Reshaping a minibinder for a Glaciimonas phosphatase

An arginine flanked by a tyrosine and a lysine sits in a loop of the target, a protein-tyrosine-phosphatase from an unclassified Glaciimonas. Neighbouring loops and a helical face complete the site for an 84-residue, three-helix binder. All structures and outcomes here are computed, not measured.

Target: MINTILVLCLGNICRSPMAEGLFKQALPEKKIFSAGITAMVGHPADPFTIEILQQRGIDISEHRGQGLVSWMVSQADLIMTMDIAQKQYVEQKYPSAKGKVFRLGEYANSDIADPYRKDKAAFEQSYTLINAGVEEWVKRLHKIEQPVRPVKKAAHE

Starting binder: GDEYEGLSSDELKKELMRALVEVASNPDEIDRFEEEYDRENRRLNEEMYREHGESYGEPSEEMDRYIDELLRALIRLAKRYLSQ

The predicted pose of the binder on its target:
């Protein structure tokens, strides 16, 4: 059972808050949070990230960047990263996390580039990739967590 | 000047992640590095807040320069641990 999902990026202002918002909307019963490897601590999410999510009814105006710390890794059942370098870093720094760290774009075999300081079109492209990753992970989580259908009762003598 | 002064923001981020992965592969250094890394990151973020106050988080060329300075400082810290 996956109850807690941690989403990581570098700064925790562009990509991981976007993914966090989308996961919370899709999985309201789960604990979802995000952090940065080089976090802009106390910084709000990027204005473009806020705008794009607001257009989808998701309000992250209260988000503030926070740094990745060991208790977050321990608490998470699943850890999402934006690229392979972030995955490698987390697995090496926190060996206990091996087996629960995956790229958000894992199933498309894609890394999700940092849109920071680029135009809104770059943020829209990141959104497209992030949302596709979130949808794919949500589908897989629902499939794994589906109740097992009752086994047809065998006739007993 | 500095080897990292001419790098774009994207290049700085790639260089930082490369250095972090390499430092993390050395278990003897990771605990000391983590303490210094977190302290330096916090120090630079506090400096940015002090300089910007209520406008903290708004896009600007000055904020962009502070972020690049943060990236360079963290890269230099990581490189120090790699060079021993």
């Amino acid at each position: 059972m996956i109850n807690t999902i941690l989403v990581l990026c570098l700064g925790n202002i562009c990509r991981s808050p976007m993914a966090e918002g989308l996961f919370k909307q899709a999985l309201p019963e789960k604990k979802i949070f995000s952090a940065g490897i080089t976090a802009m601590v106390g910084h709000p999410a990027d204005p473009f990230t806020i705008e794009i999510l607001q257009q989808r009814g998701i309000d992250i105006s209260e988000h503030r960047g926070q740094g990745l710390v060991s208790w977050m890794v321990s608490q998470a059942d699943l850890i999402m990263t934006m690229d392979i370098a972030q995955k490698q870093y987390v697995e090496q720094k926190y060996p206990s996390a091996k087996g629960k760290v995956f790229r958000l774009g894992e199933y498309a075999n894609s890394d999700i580039a940092d849109p920071y300081r680029k135009d809104k079109a770059a943020f829209e492209q990141s959104y497209t990739l992030i949302n596709a990753g979130v949808e794919e992970w949500v589908k897989r989580l629902h499939k794994i967590e589906q109740p097992v259908r009752p086994v047809k009762k065998a006739a007993h003598e | 000047g500095d080897e990292y002064e001419g790098l774009s923001s994207d290049e700085l981020k790639k260089e930082l992640m490369r250095a972090l992965v390499e430092v993390a592969s050395n278990p003897d250094e990771i605990d000391r590095f983590e303490e210094e890394y977190d302290r330096e990151n916090r120090r630079l973020n506090e400096e940015m807040y002090r300089e910007h106050g209520e406008s903290y988080g708004e896009p600007s060329e000055e904020m962009d320069r502070y972020i690049d300075e943060l990236l360079r400082a963290l890269i230099r810290l990581a490189k120090r641990y790699l060079s021993q």

Each design mutates the best binder so far, called the parent, and is compared with it.

If Asp64Gln were built, would it bind better than the parent? Result: Probably not; it is predicted to fall far short. Asp64, in the binder's third helix, forms a salt bridge with target Arg117. Glutamine is polar but uncharged, and the model finds no reliable placement for this variant.

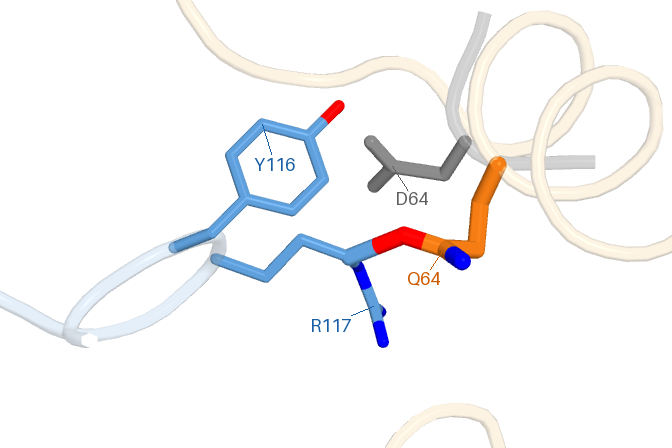
Asp64Gln near target Tyr116 and Arg117, with the old side chain gray, the new one orange and target residues blue. Throughout, dashed lines are the polar contacts of just the one model drawn; the description keeps to bonds found in a majority of the models.

Is Asn41Ala + Asp68Tyr bad news for binding? Result: Yes, predicted binding suffers badly. Binder Asn41, in the second helix, hydrogen-bonds to the backbone of target Ala39, and Asp68, in the third, pairs with target Arg117. Neither replacement can reproduce its predecessor's bond, and docking becomes uncertain. Either loss could be responsible.

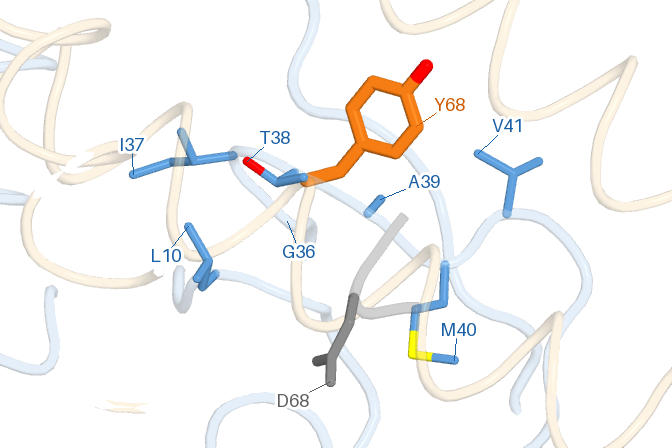
Asp68Tyr, laid onto the earlier design's pose, with target Leu10 and Gly36 through Val41.

Does Asn45Arg strengthen or weaken binding? Result: It is predicted to weaken it greatly. Asn45, in the second helix, also bonds to target Ala39's backbone and rests against target Met40. No dependable complex emerges with arginine, suggesting that a short, neutral amide suits this loop better.

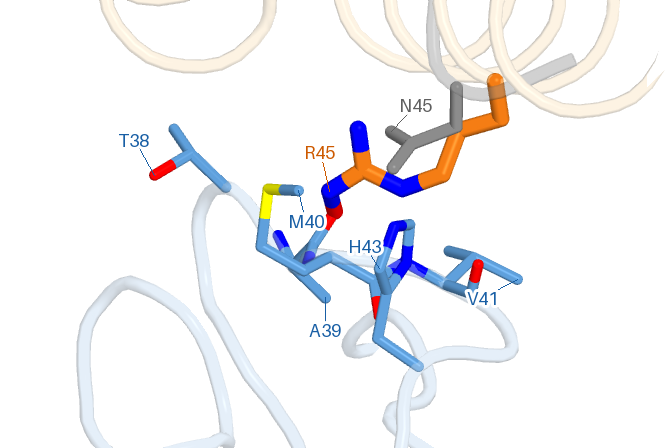
Asn45Arg beside target Ala39, Met40 and Val41.

Would Val21Tyr + Asn41Tyr beat the parent? Result: Probably not; weaker binding is expected. Val21, in the first helix, nestles against target Gln88 and Tyr89, while binder Asn41 holds the target backbone. Bulky rings may crowd either spot, but the modelled placement is too uncertain to tell.

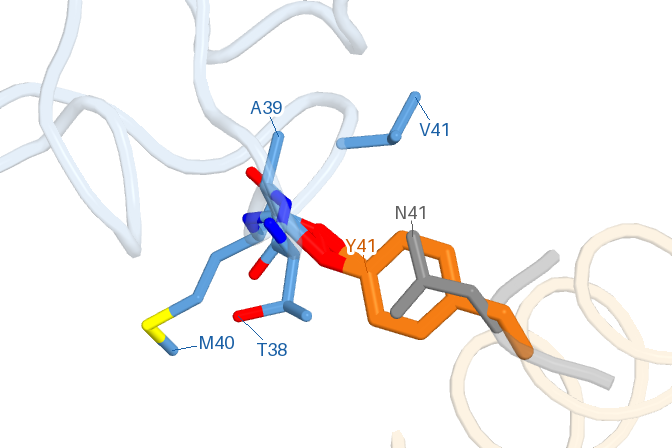
Asn41Tyr beside target Thr38 through Val41.

Does Ala24Ser hurt binding? Result: No, predicted binding rises. Ala24, in the first helix, touches target Tyr89, Gln92 and Lys93. Serine gives up Lys93 but adds a hydrogen bond to Gln92, which also bonds to the backbone of binder Val21. A small hydroxyl seems well matched to this polar patch. This design becomes the parent.

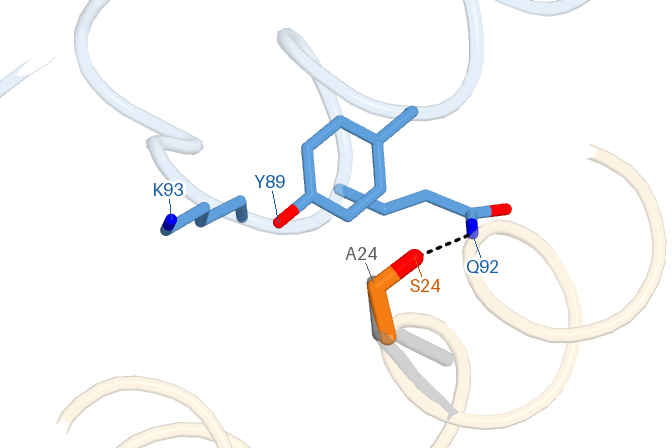
Ala24Ser with target Tyr89, Gln92 and Lys93.

Which way does Glu34Arg + Asp68Gln move binding? Result: Sharply down, by prediction, with no trustworthy docking. Glu34, in the second helix, pairs with target Lys93 and hydrogen-bonds to target Tyr94. Arginine would face that lysine with a like charge, while Gln68 cannot form a salt bridge with target Arg117. Both may contribute.

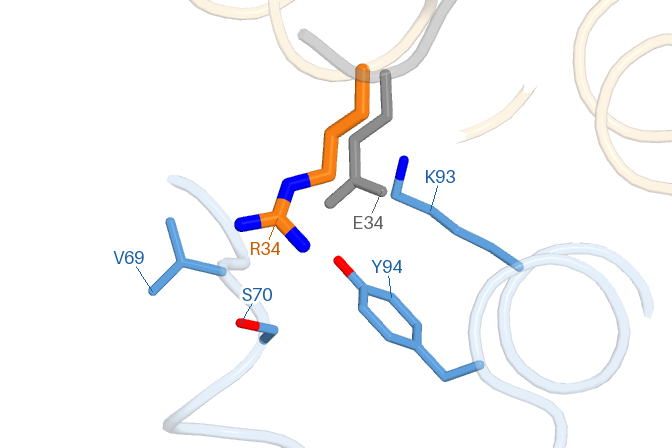
Glu34Arg near target Lys93 and Tyr94.

If built, would Glu34Asp + Leu70Lys outdo the parent? Result: Most likely, yes, and by a wide predicted margin. The shorter Asp34 keeps the salt bridge to target Lys93 but loses Tyr94. In the third helix, Leu70 only grazes target Thr38, whereas lysine also brushes Ala39 and Met40. Binder Met48 gains contact with Met40, and binder Asn45 loses a bond to target Val41's backbone. These modest shifts do not explain so large a gain. Both mutations are carried forward.

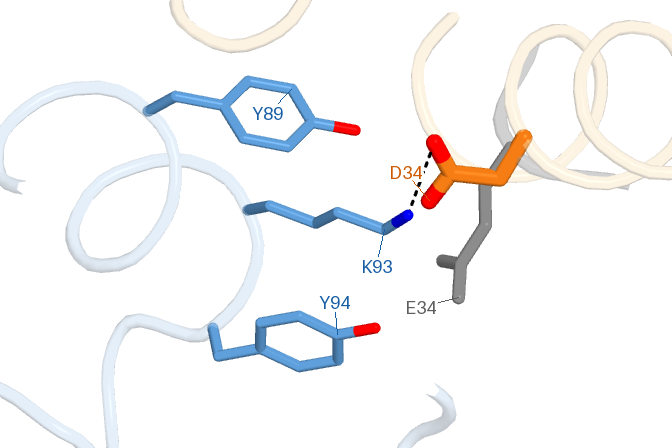
Glu34Asp with target Tyr89, Lys93 and Tyr94.

Is Leu16Arg + Ile67Val a setback? Result: Yes, predicted binding drops. Leu16, in the first helix, lies against target Thr38, which arginine merely skims. In the third helix, Val67 keeps target Tyr116 but trades Met40 for Arg117. Despite new contacts elsewhere, binder Ser9 loses its bond to Arg117 and binder Met17 leaves target Ile37. A long, charged side chain may fit poorly in this largely nonpolar stretch.

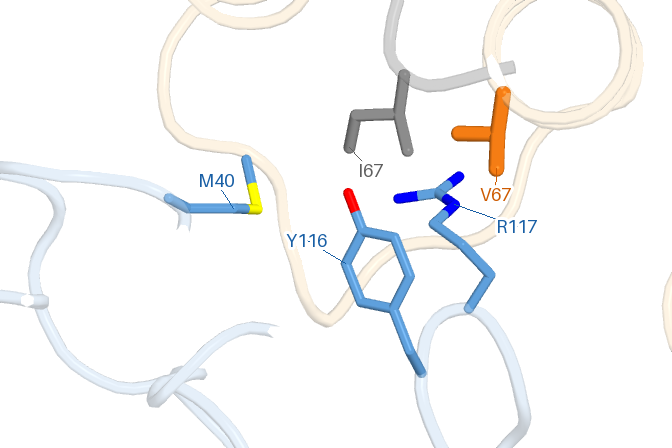
Ile67Val with target Met40, Tyr116 and Arg117.

Does Asn45Asp + Lys70Ile strengthen or weaken binding? Result: It is predicted to weaken it severely, leaving the binder's position unresolved. Unlike asparagine, aspartate cannot donate a hydrogen bond to target Ala39's backbone, and isoleucine lacks lysine's reach and charge beside the same loop. Their effects cannot be separated.

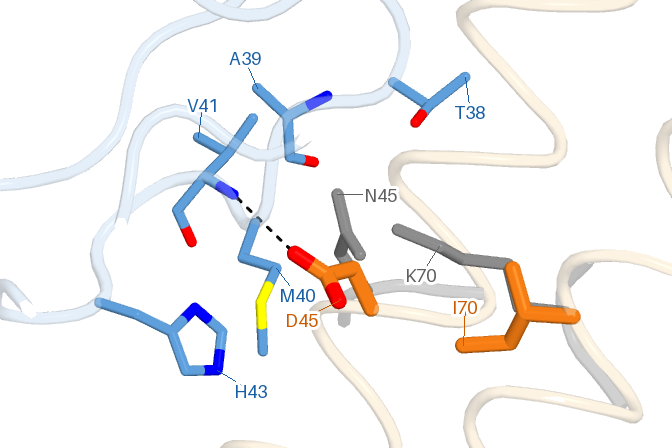
Asn45Asp and Lys70Ile around target Thr38, Ala39 and Met40.

Would Asp38Asn + Ile67Val bind better than the parent? Result: Most likely, yes, the model says. Binder Asp38, in the second helix, has no lasting target contact, and asparagine only brushes target Lys93. Val67 touches target Met40 and Tyr116 just as isoleucine does. The contacts leave the gain unexplained, though valine is evidently tolerated here. Both mutations join the parent.

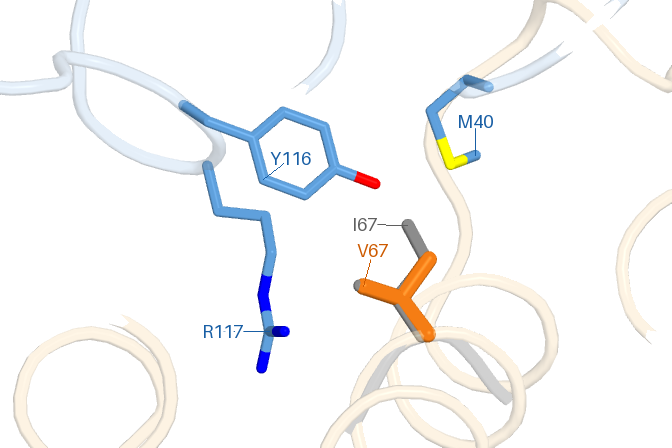
Ile67Val alongside target Met40, Tyr116 and Arg117.

Is Asp10Arg + Leu20Phe bad for binding? Result: Yes, the predicted loss is large. Both sit in the first helix. Binder Asp10 forms a salt bridge with target Lys118, and arginine puts a like charge there. Phe20 extends leucine's contact with target Tyr89 to Ile37 and Thr38, while binder Tyr37 loses its hydrogen bond to Thr38. Repulsion, crowding or both may outweigh the added contact.

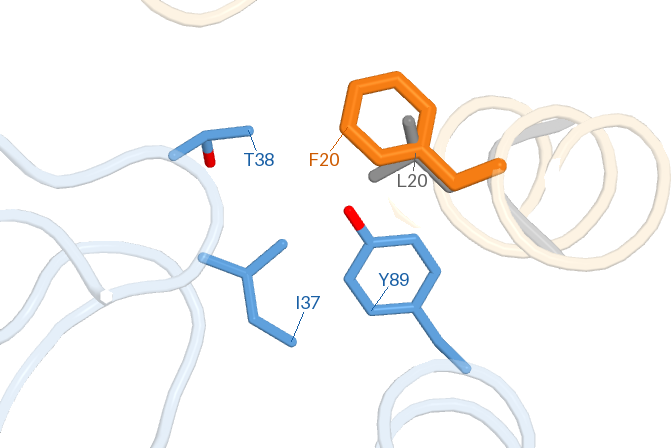
Leu20Phe with target Ile37, Thr38 and Tyr89.

Does Leu7Met + Asp64His tighten or loosen binding? Result: It is predicted to loosen it. Binder position 7, in a loop, stays clear of the target with either residue. His64 still touches target Arg117, but without the salt bridge. In the binder loop after the second helix, Tyr56 loses target Val41 and Gly42, and Pro59 loses target Pro47.

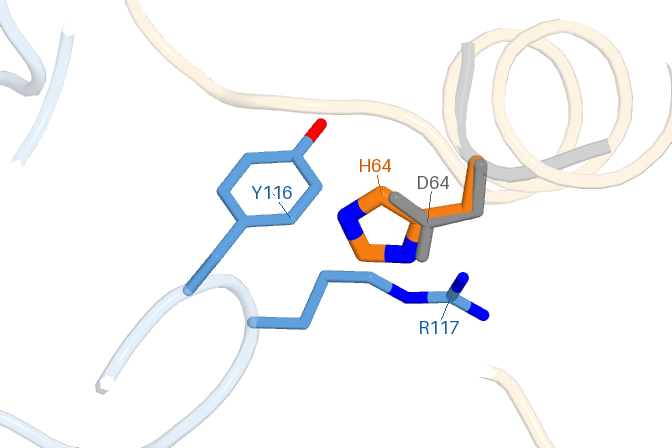
Asp64His with target Tyr116 and Arg117.

If Met63Leu were built, would it beat the parent? Result: Probably not; they are predicted to be about even. Met63, in the third helix, lightly touches target Met40 and His43, and leucine just as lightly touches His43 and Tyr116. Binder Met48 loses Met40 at no evident cost. The parent stays.

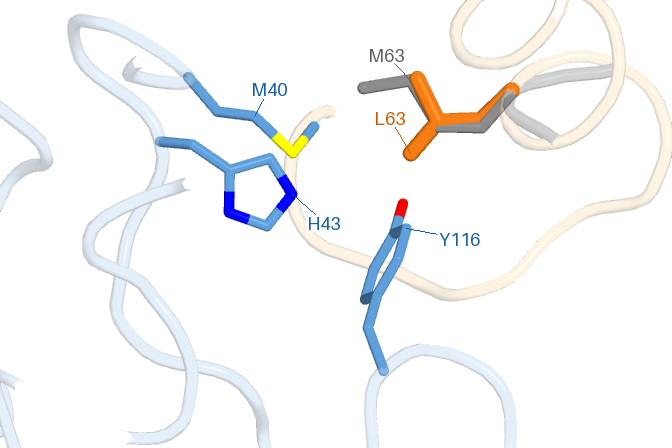
Met63Leu with target Met40, His43 and Tyr116.

Does Asp64His alone harm binding? Result: Yes, predicted binding falls, so Leu7Met is not needed for a decline. The salt bridge to target Arg117 disappears again, plausibly loosening the surrounding fit. Binder Tyr56 gains target Pro44 but loses its bond to Val41's backbone, and binder Val67 leaves target Met40.

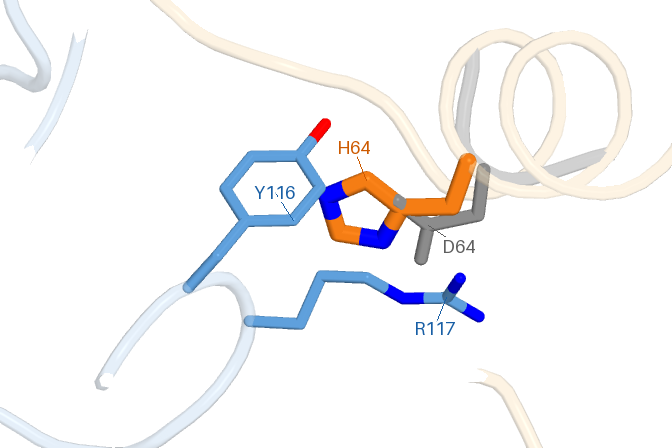
Asp64His beside target Tyr116 and Arg117.

Does Met48Gln + Met63Phe strengthen or weaken binding? Result: It is predicted to weaken it. Met48, in the second helix, leans on target Met40, a contact the polar glutamine drops. Phe63 presses more fully against target Met40 and His43, but binder Val67 loses Met40 and Tyr116, and binder Pro59 loses Pro47. The ring may displace its neighbours.

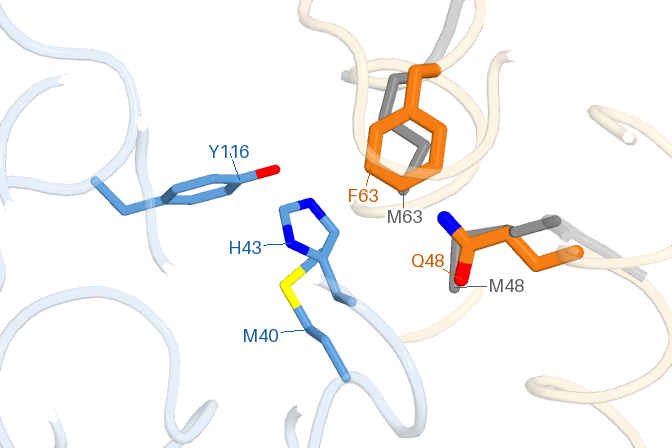
Met63Phe and Met48Gln with target Met40, His43 and Tyr116.

Would Lys13Tyr + Asp68Gln outperform the parent? Result: Probably not; it is expected to fall short. Lys13, in the first helix, touches target Leu10 and pairs with target Asp114. Tyrosine keeps Leu10 but bonds to target Asp83 and Gln86 instead, and Gln68 lets go of target Arg117. The binder shifts, and its Asp10 loses target Lys118. The new hydrogen bonds apparently cannot replace the charge pairs.

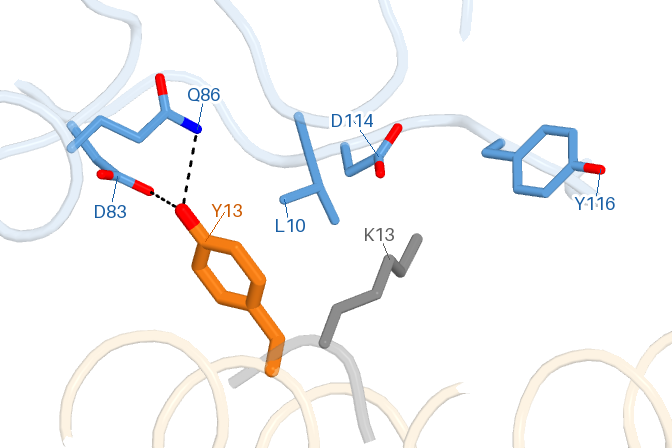
Lys13Tyr with target Leu10, Asp83, Gln86 and Asp114.

Is Met63Leu + Asp64His bad news? Result: No, it is neutral news; predicted binding stays about the same. His64 again lacks the salt bridge to target Arg117, and Leu63 only skims target His43 and Tyr116. Leucine seems to offset the histidine's cost, though the contacts do not show how. The parent stays.

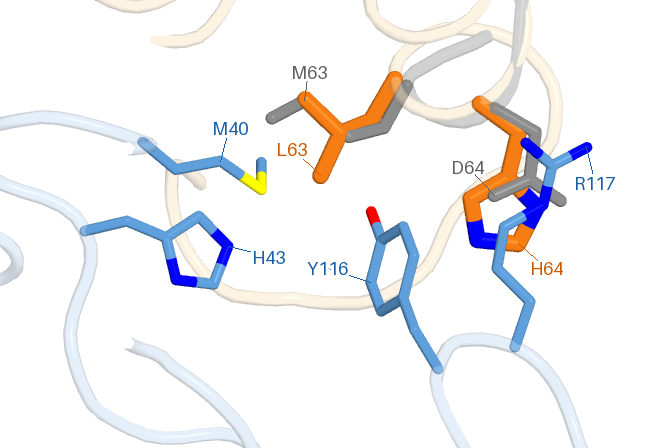
Asp64His and Met63Leu with target Met40, His43, Tyr116 and Arg117.

The best design overall carries Ala24Ser + Glu34Asp + Asp38Asn + Ile67Val + Leu70Lys. It is predicted to bind far better than the start, through a confidently modelled interface in which Lys70 now hydrogen-bonds to target Ala39's backbone.

Final binder: GDEYEGLSSDELKKELMRALVEVSSNPDEIDRFDEEYNRENRRLNEEMYREHGESYGEPSEEMDRYVDEKLRALIRLAKRYLSQ

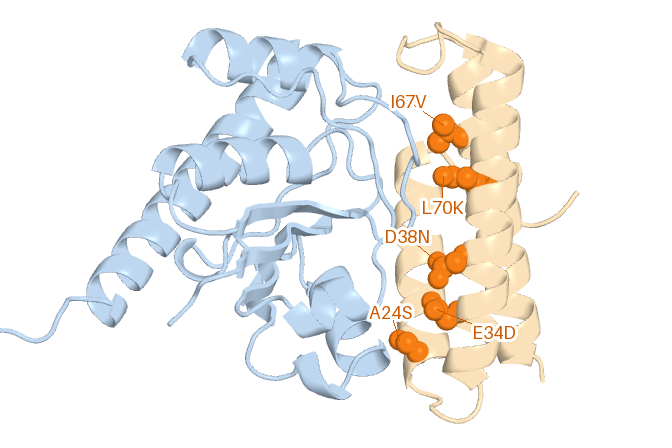
The final complex, with the target pale blue, the binder pale orange and side chains that differ from the start as orange spheres.

What does this target want? The predictions favor complementary charges: binder Asp64 and Asp68 at target Arg117, Asp10 at Lys118, Asp34 at Lys93, and Lys13 at Asp114. Only position 64 is changed on its own, and its acid proves dispensable only when histidine comes with Leu63.

They also favor hydrogen-bond donors at the target's Thr38–Val41 loop, supplied by binder Tyr37, Asn41, Asn45, Tyr56 and Lys70, and a small hydroxyl at binder position 24 for target Gln92. Moderately sized nonpolar side chains fill in the rest: binder Leu16 at target Thr38, Met17, Leu20 and Val21 around target Tyr89, and Met48 and Val67 at target Met40.

They disfavor replacing either loop-binding asparagine, facing the target's lysines with positive charge, and adding aromatic bulk, although most of that evidence comes from paired mutations.